# Designing a minibinder against 3-dehydroquinate dehydratase

The site on this bacterial 3-dehydroquinate dehydratase poses a mixed chemical problem. An exposed β-strand edge offers backbone hydrogen bonds, while the helix beside it carries hydrophobic side chains among glutamates and lysines. A binder has to pair with the strand, cover the nonpolar surface and accommodate the charges all at once. Our 82-residue starting design approaches with a long helix and a strand of its own.

All structures and binding outcomes here are computational predictions, and none comes from an assay.

Target sequence: MKKILLLNGPNLNLLGKREPGIYGEQTLRDLETRMKKIGEQNGVEITCFQSNHEGSLIDRLHQANEENYDGIIFNPGAYTHYSYAIRDAIAGISVPVIEVHISNIHARESFRHVSVTAPVTKGQIVGLGLKGYELAFEALLELAKERRSYGEN

Starting binder: SEEEESFRRFRRWVDKIVERAKELVKETLEEQGEGFKFAIVLHSYFNPFATEEQKERIRRGAKPESLIFYFNSKAEIIKEEQ

The predicted pose of the binder on its target:
């Protein structure tokens, strides 16, 4: 496993600037820096992308597939709850996707309880704060180890 | 069977993630104190080791294999679902 995309959807550019009681005080740049360091320590290049635009997220998902990324860690923001376009983009690529949410979306507004994107991912991690991204990375590492143990690439 | 081996691989993968989640919850409590409230929900909607036959059944509407774990703020599993 050599290359992972960290993908963040709408409003994640405001991380650390709004609602610190929900999301903490670390910024998106702090998250990206920490994740790249964790990747480097494991011999993995982590590339980061954030957009508020649905189409840009879709294009980036397609690009990661074309470039043979080994995994995607994705927080789709609010698109989680209603973007069938993003759902179809994830379903249409072979790169494994782990969905992440900083807060426990199941303890918030009722519309947040449904993820239309999670059913086409390998899994969903919610409510662990920023460490959820780290767990997602480790899930992708373990997936790759398990596949190599059975002669899969 | 091939399907049984697929599920054993899926369970092993999820168990490793769950054990790591317990460690990260403990670290978070140490860094931010017991006043920090969170609940972790781990969903695995698709078995990444599913056979082609299993995948085809899911495409036709069968329920995918899943394992869901709910944690409290003390890193204890309070509920486990399939």
């Amino acid at each position: 496993m050599k290359k992972i995309l960290l993908l963040n959807g709408p409003n994640l550019n405001l991380l650390g600037k709004r609602e610190p009681g929900i999301y903490g005080e670390q910024t998106l740049r702090d998250l990206e820096t920490r994740m790249k360091k964790i990747g480097e320590q494991n011999g993995v290049e982590i590339t980061c992308f954030q957009s508020n635009h649905e189409g840009s997220l879709i294009d980036r998902l397609h690009q990661a597939n074309e470039e043979n990324y080994d995994g995607i860690i994705f927080n789709p923001g609010a698109y989680t709850h209603y973007s069938y376009a993003i759902r179809d983009a994830i379903a249409g690529i072979s790169v494994p996707v782990i969905e992440v949410h900083i807060s426990n979306i199941h303890a918030r507004e009722s519309f947040r309880h449904v993820s239309v994107t999670a059913p086409v991912t390998k899994g969903q991690i919610v409510g662990l704060g920023l460490k959820g991204y780290e767990l997602a990375f480790e899930a992708l590492l373990e997936l790759a180890k398990e596949r190599r143990s059975y002669g899969e690439n | 069977s091939e399907e049984e081996e697929s599920f054993r691989r899926f369970r092993r993968w999820v168990d490793k993630i769950v054990e790591r989640a317990k460690e990260l919850v403990k670290e978070t409590l140490e860094e931010q104190g017991e006043g920090f409230k969170f609940a972790i929900v781990l969903h695995s909607y698709f078995n990444p080791f599913a056979t082609e036959e299993q995948k085809e059944r899911i495409r036709r509407g069968a329920k995918p294999e899943s394992l869901i774990f709910y944690f409290n703020s003390k890193a204890e599993i309070i509920k486990e679902e399939q």

Each mutant is built on the current lead and compared with it. Mutations are always in the binder.

## 1. F46H

F46, on the binder's strand, rests against target P119. What F46H does to predicted binding is essentially nothing. The histidine touches target V120 instead, apparently trading one modest contact for another, and the starting design remains the lead.

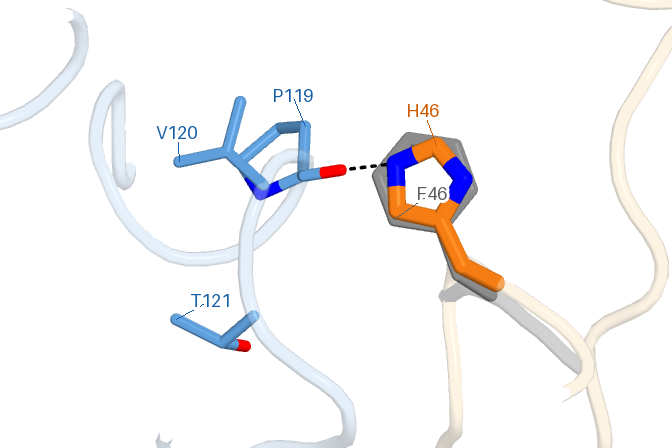
F46H beside target P119, V120 and T121, with the old side chain gray, the new one orange and target residues blue. The close-ups each come from a single predicted structure, whose polar contacts are dashed; the description keeps to bonds found in a majority of the models.

## 2. R20N

R20, on the binder's helix, forms salt bridges with target E134 and E138 and lies against L135. If R20N is introduced, binding is predicted to weaken sharply. The mutant cannot be placed on the target with confidence. Asparagine is short and neutral, so it probably loses both the reach to the glutamates and the cover over L135. We keep R20.

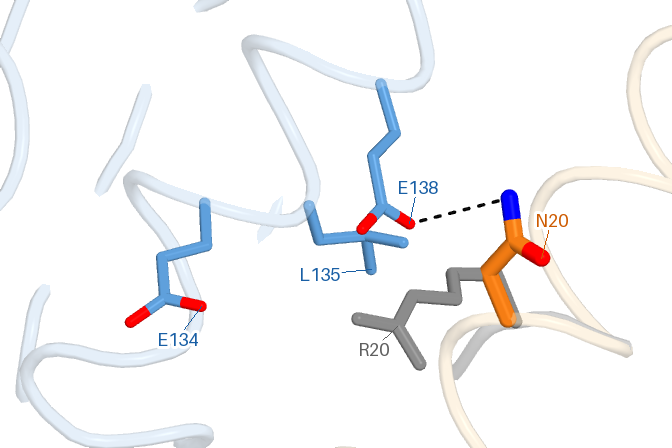
R20N with target E134, L135 and E138.

## 3. I17W

One helical turn back, I17 sits against target L135 and A139. The I17W mutant's modelled grip is looser than before. There is no reliable complex to inspect, but an indole may simply be too large for this space. I17 stays.

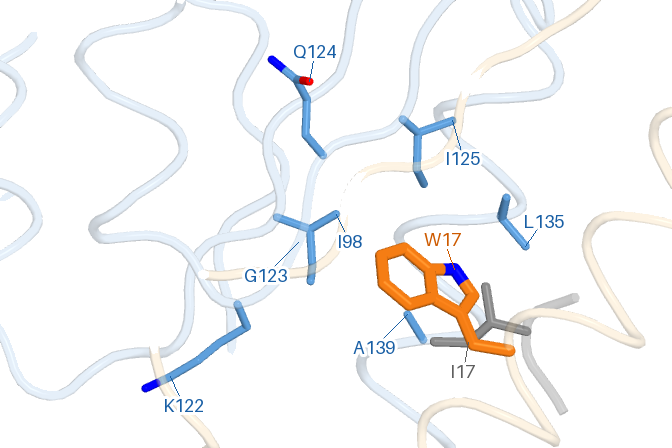
I17W among target I98, I125, L135 and A139.

## 4. V41Y

V41, on the strand, contacts target H106 and V126 and pairs with the V126 backbone. V41Y leaves predicted binding essentially unchanged. Tyrosine keeps those interactions, though binder W13 loses touch with target K122. Backbone pairing needs no particular side chain, which may explain the tolerance. The lead stands.

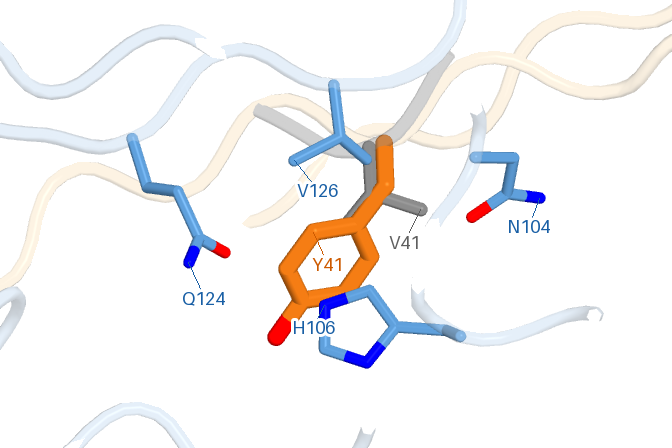
V41Y near target N104, H106, Q124 and V126.

## 5. H43Y

H43 pairs through its backbone with target Q124. With H43Y, binding is expected to stay about the same. Tyrosine preserves the pairing, lies against target A118 and Q124, and adds a hydrogen bond to Q124. These extra contacts bring no evident benefit, and the mutation is not kept.

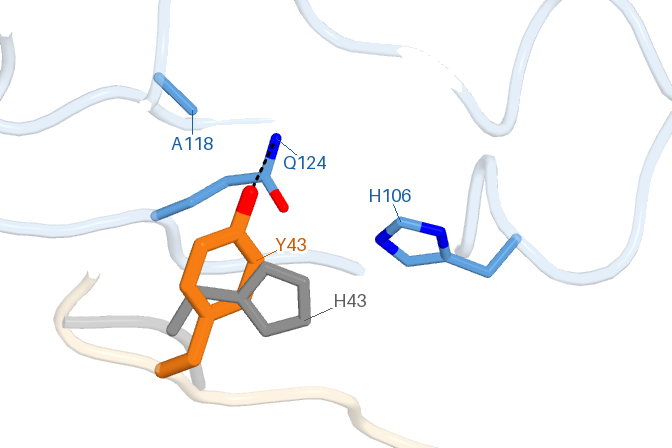
H43Y with target H106, A118 and Q124.

## 6. I17V

I17V shortens the helix side chain that meets target L135 and A139. The predicted grip is no tighter or looser than before. Valine reaches both residues, and binder F38 picks up target G127. Taken with the tryptophan result, this suggests that the position can spare a methyl group but has little room for bulk. The lead keeps isoleucine.

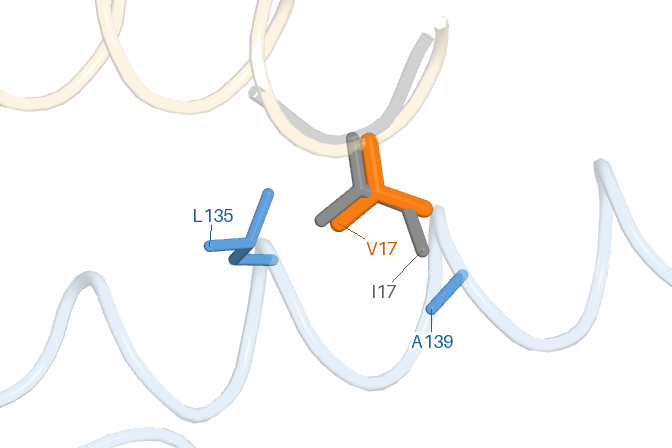
I17V against target L135 and A139.

## 7. V25I and S44T

On the helix, V25 only grazes target L128; on the strand, S44 hydrogen-bonds to the backbone of target K122. Together, V25I and S44T improve predicted binding. I25 is still at the margin of L128, while T44 rests against K122 in place of serine's hydrogen bond. Threonine's preference for β-structure could help, as could isoleucine's extra carbon, but we cannot separate them. The double mutant becomes the lead.

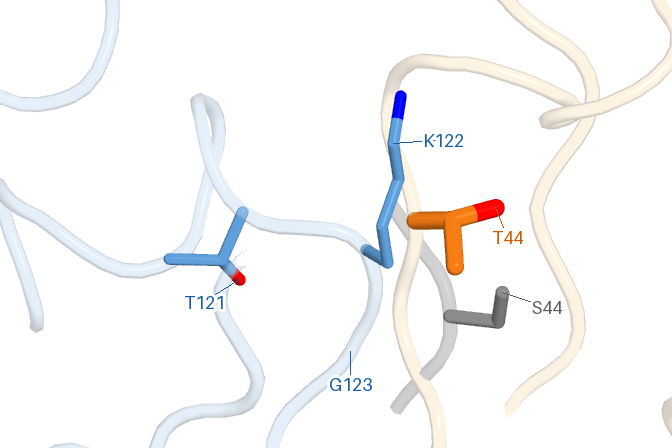
S44T beside target T121, K122 and G123.

## 8. Y45M

Y45, next along the strand, leans on target P119. If Y45M is introduced, binding is predicted to improve. Methionine lies against target G123, while binder F46 gains contacts with A118 and P119 and a backbone hydrogen bond to K122. A slimmer, flexible side chain plausibly lets the strand settle and extend its pairing. M45 is carried forward.

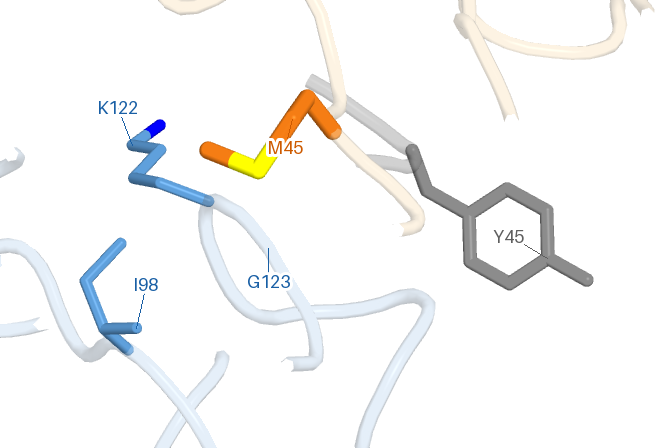
Y45M near target I98, K122 and G123, with the old binder laid onto the new pose.

## 9. F46Y

F46 now covers target A118, P119 and K122 and pairs with the K122 backbone. The F46Y mutant's computed grip is much as before. All those interactions persist, so the ring seems to do the work and the hydroxyl adds little. We keep phenylalanine.

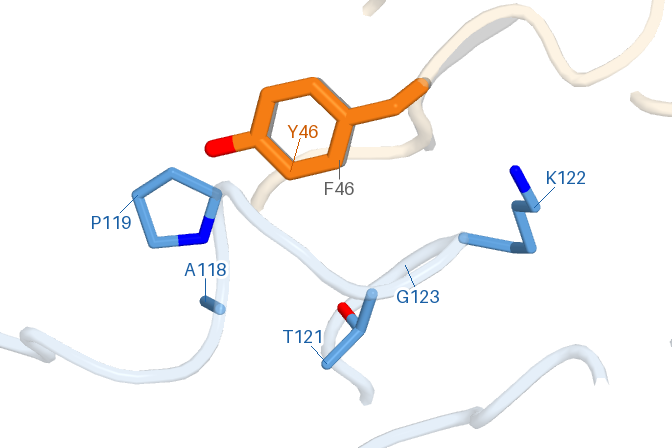
F46Y with target A118, P119, T121, K122 and G123.

## 10. W13I

W13 reaches from the helix across target K122, A139, E142 and L143, and hydrogen-bonds to the A139 backbone. W13I greatly reduces predicted binding. Isoleucine contacts E142, L143 and E146 but loses K122 and A139. It has neither the indole's breadth nor its NH donor, which likely accounts for the loss. W13 stays.

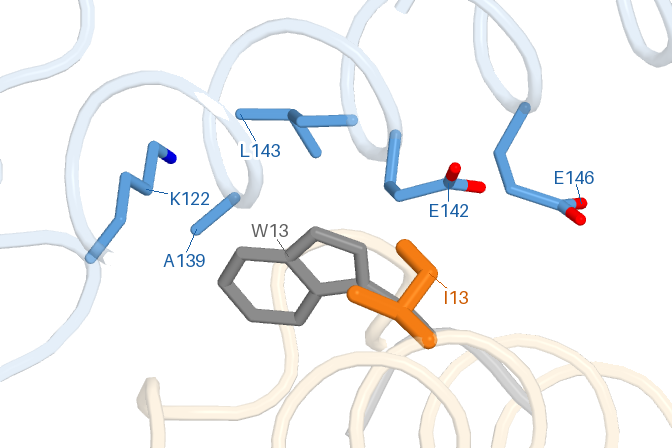
W13I among target K122, A139, E142, L143 and E146.

## 11. A21I and L42V

A21, on the helix, faces target L135, while L42, on the strand, only brushes Q124 and I125. With A21I and L42V, binding is expected to weaken sharply. I21 still meets L135, V42 contacts target H106, and binder H43 engages I125 and V126. However, binder R9, T28 and F38 lose their packing on target E146, K131 and L128, respectively. Added bulk at 21 may push the helix away, though either mutation could be responsible. Neither is kept.

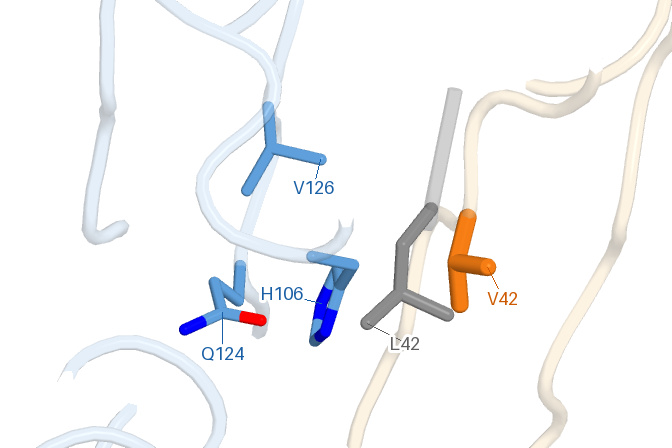
L42V near target H106, Q124 and V126.

## 12. L24I and I25F

These helix neighbors cover one patch, L24 against target K131 and L135, and I25 now against L128. With L24I and I25F, the modelled grip is far looser. I24 keeps leucine's partners and adds L128, but F25 hardly reaches L128, and binder T28 loses K131. Both residues remain hydrophobic, so shape is the likely problem, although we cannot say at which position. The lead is unchanged.

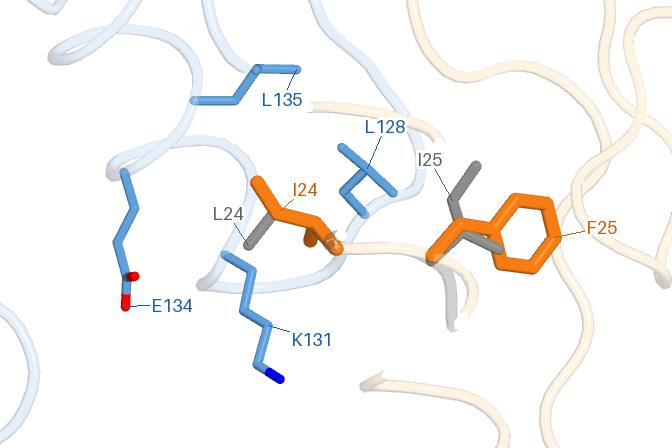
L24I and I25F with target L128, K131, E134 and L135.

## 13. L42Y

L42 has only a glancing contact with target Q124 and I125. L42Y does essentially nothing to predicted binding. Tyrosine lies against target H106 and pairs with the V126 backbone, as V41 did at the start. Binder V41, H43 and F46 gain contacts with target G127, I125 and G123, respectively. The strand appears able to shift along its partner without much net effect here. We keep L42.

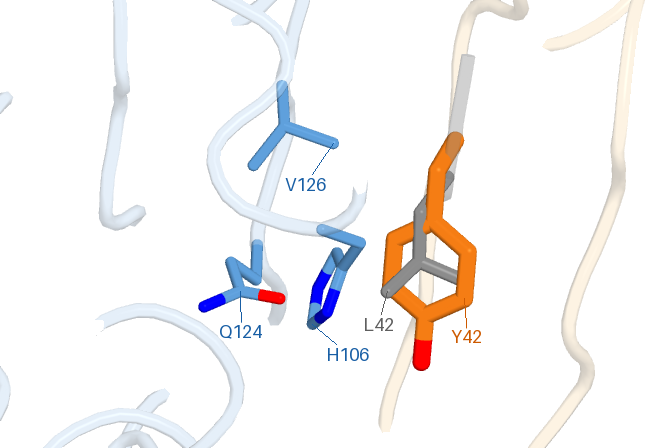
L42Y beside target H106, Q124 and V126.

## 14. H43V

In the current lead, H43 makes only slight contact with target Q124. If H43V is introduced, binding is predicted to improve greatly. Valine merely skims target Q124 and L135, while binder F46 gains G123 and R9 loses its packing on E146. These contacts do not explain so large a gain. A small, nonpolar, β-branched residue may steady the strand and fit toward L135 in a way that histidine, or tyrosine in the earlier background, does not. This mutant becomes the lead.

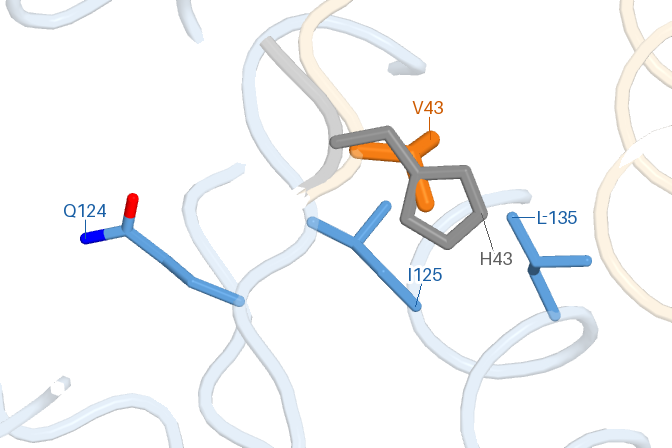
H43V with target Q124, I125 and L135.

## 15. K16R

K16, on the helix, lies along target E142 and forms a salt bridge with it. The K16R mutant's predicted grip is no tighter or looser. Arginine retains E142 and also bridges to target E146. Binder R9 and R12 already serve that glutamate, so another partner may be redundant. K16 stays.

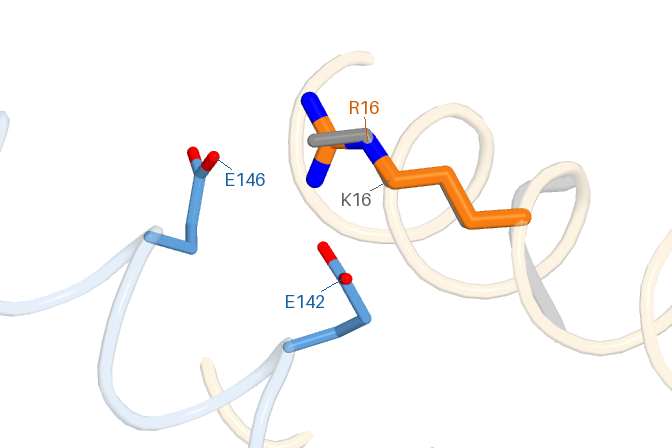
K16R with target E142 and E146.

## 16. E27R and F38Y

E27, on the helix, forms a salt bridge with target K131, while F38, in a loop, has no lasting contact with the target. Together, E27R and F38Y leave predicted binding about where it was. R27 still touches K131 but loses the bridge and approaches the like-charged target R34, and Y38 stays clear of the target. Binder T28 loses K131, while R20 gains a bridge to target E138, which may compensate. Neither mutation is kept.

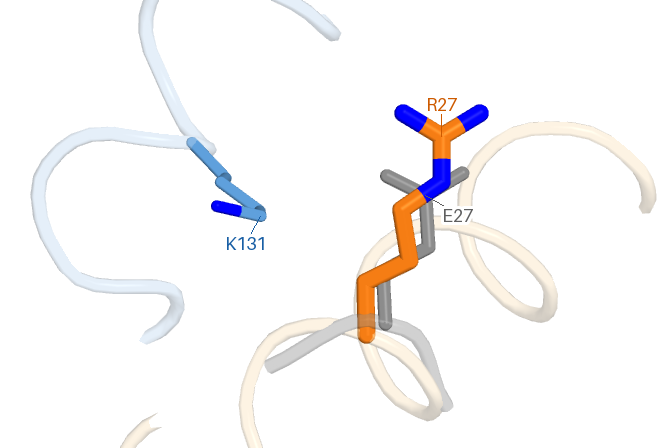
E27R beside target K131.

## What this target wants from a binder

The best design is mutant 14, which carries V25I, H43V, S44T and Y45M. It has a confidently modelled interface and is predicted to bind far better than the starting design.

Final binder: SEEEESFRRFRRWVDKIVERAKELIKETLEEQGEGFKFAIVLVTMFNPFATEEQKERIRRGAKPESLIFYFNSKAEIIKEEQ

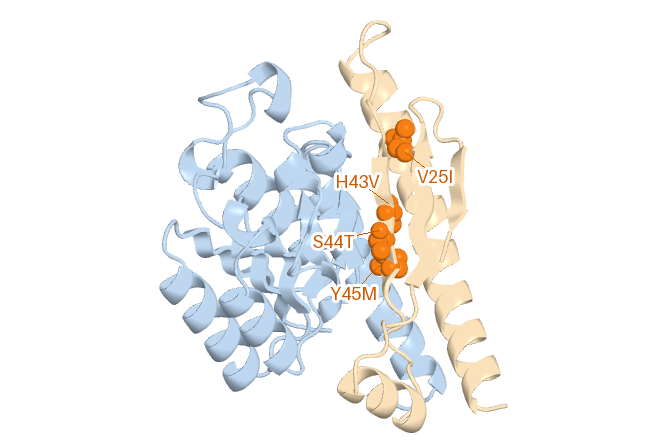
The final complex, with the target pale blue, the binder pale orange and side chains that differ from the start as orange spheres.

On the binder's helix, the predictions favor tryptophan at 13, spanning target K122, A139 and L143, and arginine at 20, reaching across L135 to E134. Position 17 suits a modest aliphatic residue, isoleucine or valine. A21, L24 and I25 complete the cover over target L135 and L128. Around them, binder R9, R12 and K16 meet the target's glutamates, and E27 and E31 meet K131, though the extra bridge from 16 brings no predicted gain and the one from 27 appears dispensable.

On the strand, the predictions favor backbone pairing of binder L42, T44 and F46 with target V126, Q124 and K122, a register shifted by one residue from the start. They favor valine at 43, methionine at 45 against target G123, and an aromatic ring at 46 over A118 and P119. T44 and I25 are supported only as a pair.

The changes to avoid, by these predictions, are a small aliphatic residue at 13, a short neutral one at 20, a bulky ring at 17, and the combinations A21I with L42V and L24I with I25F. Tyrosines along the strand are tolerated, but their added size brings no computed advantage.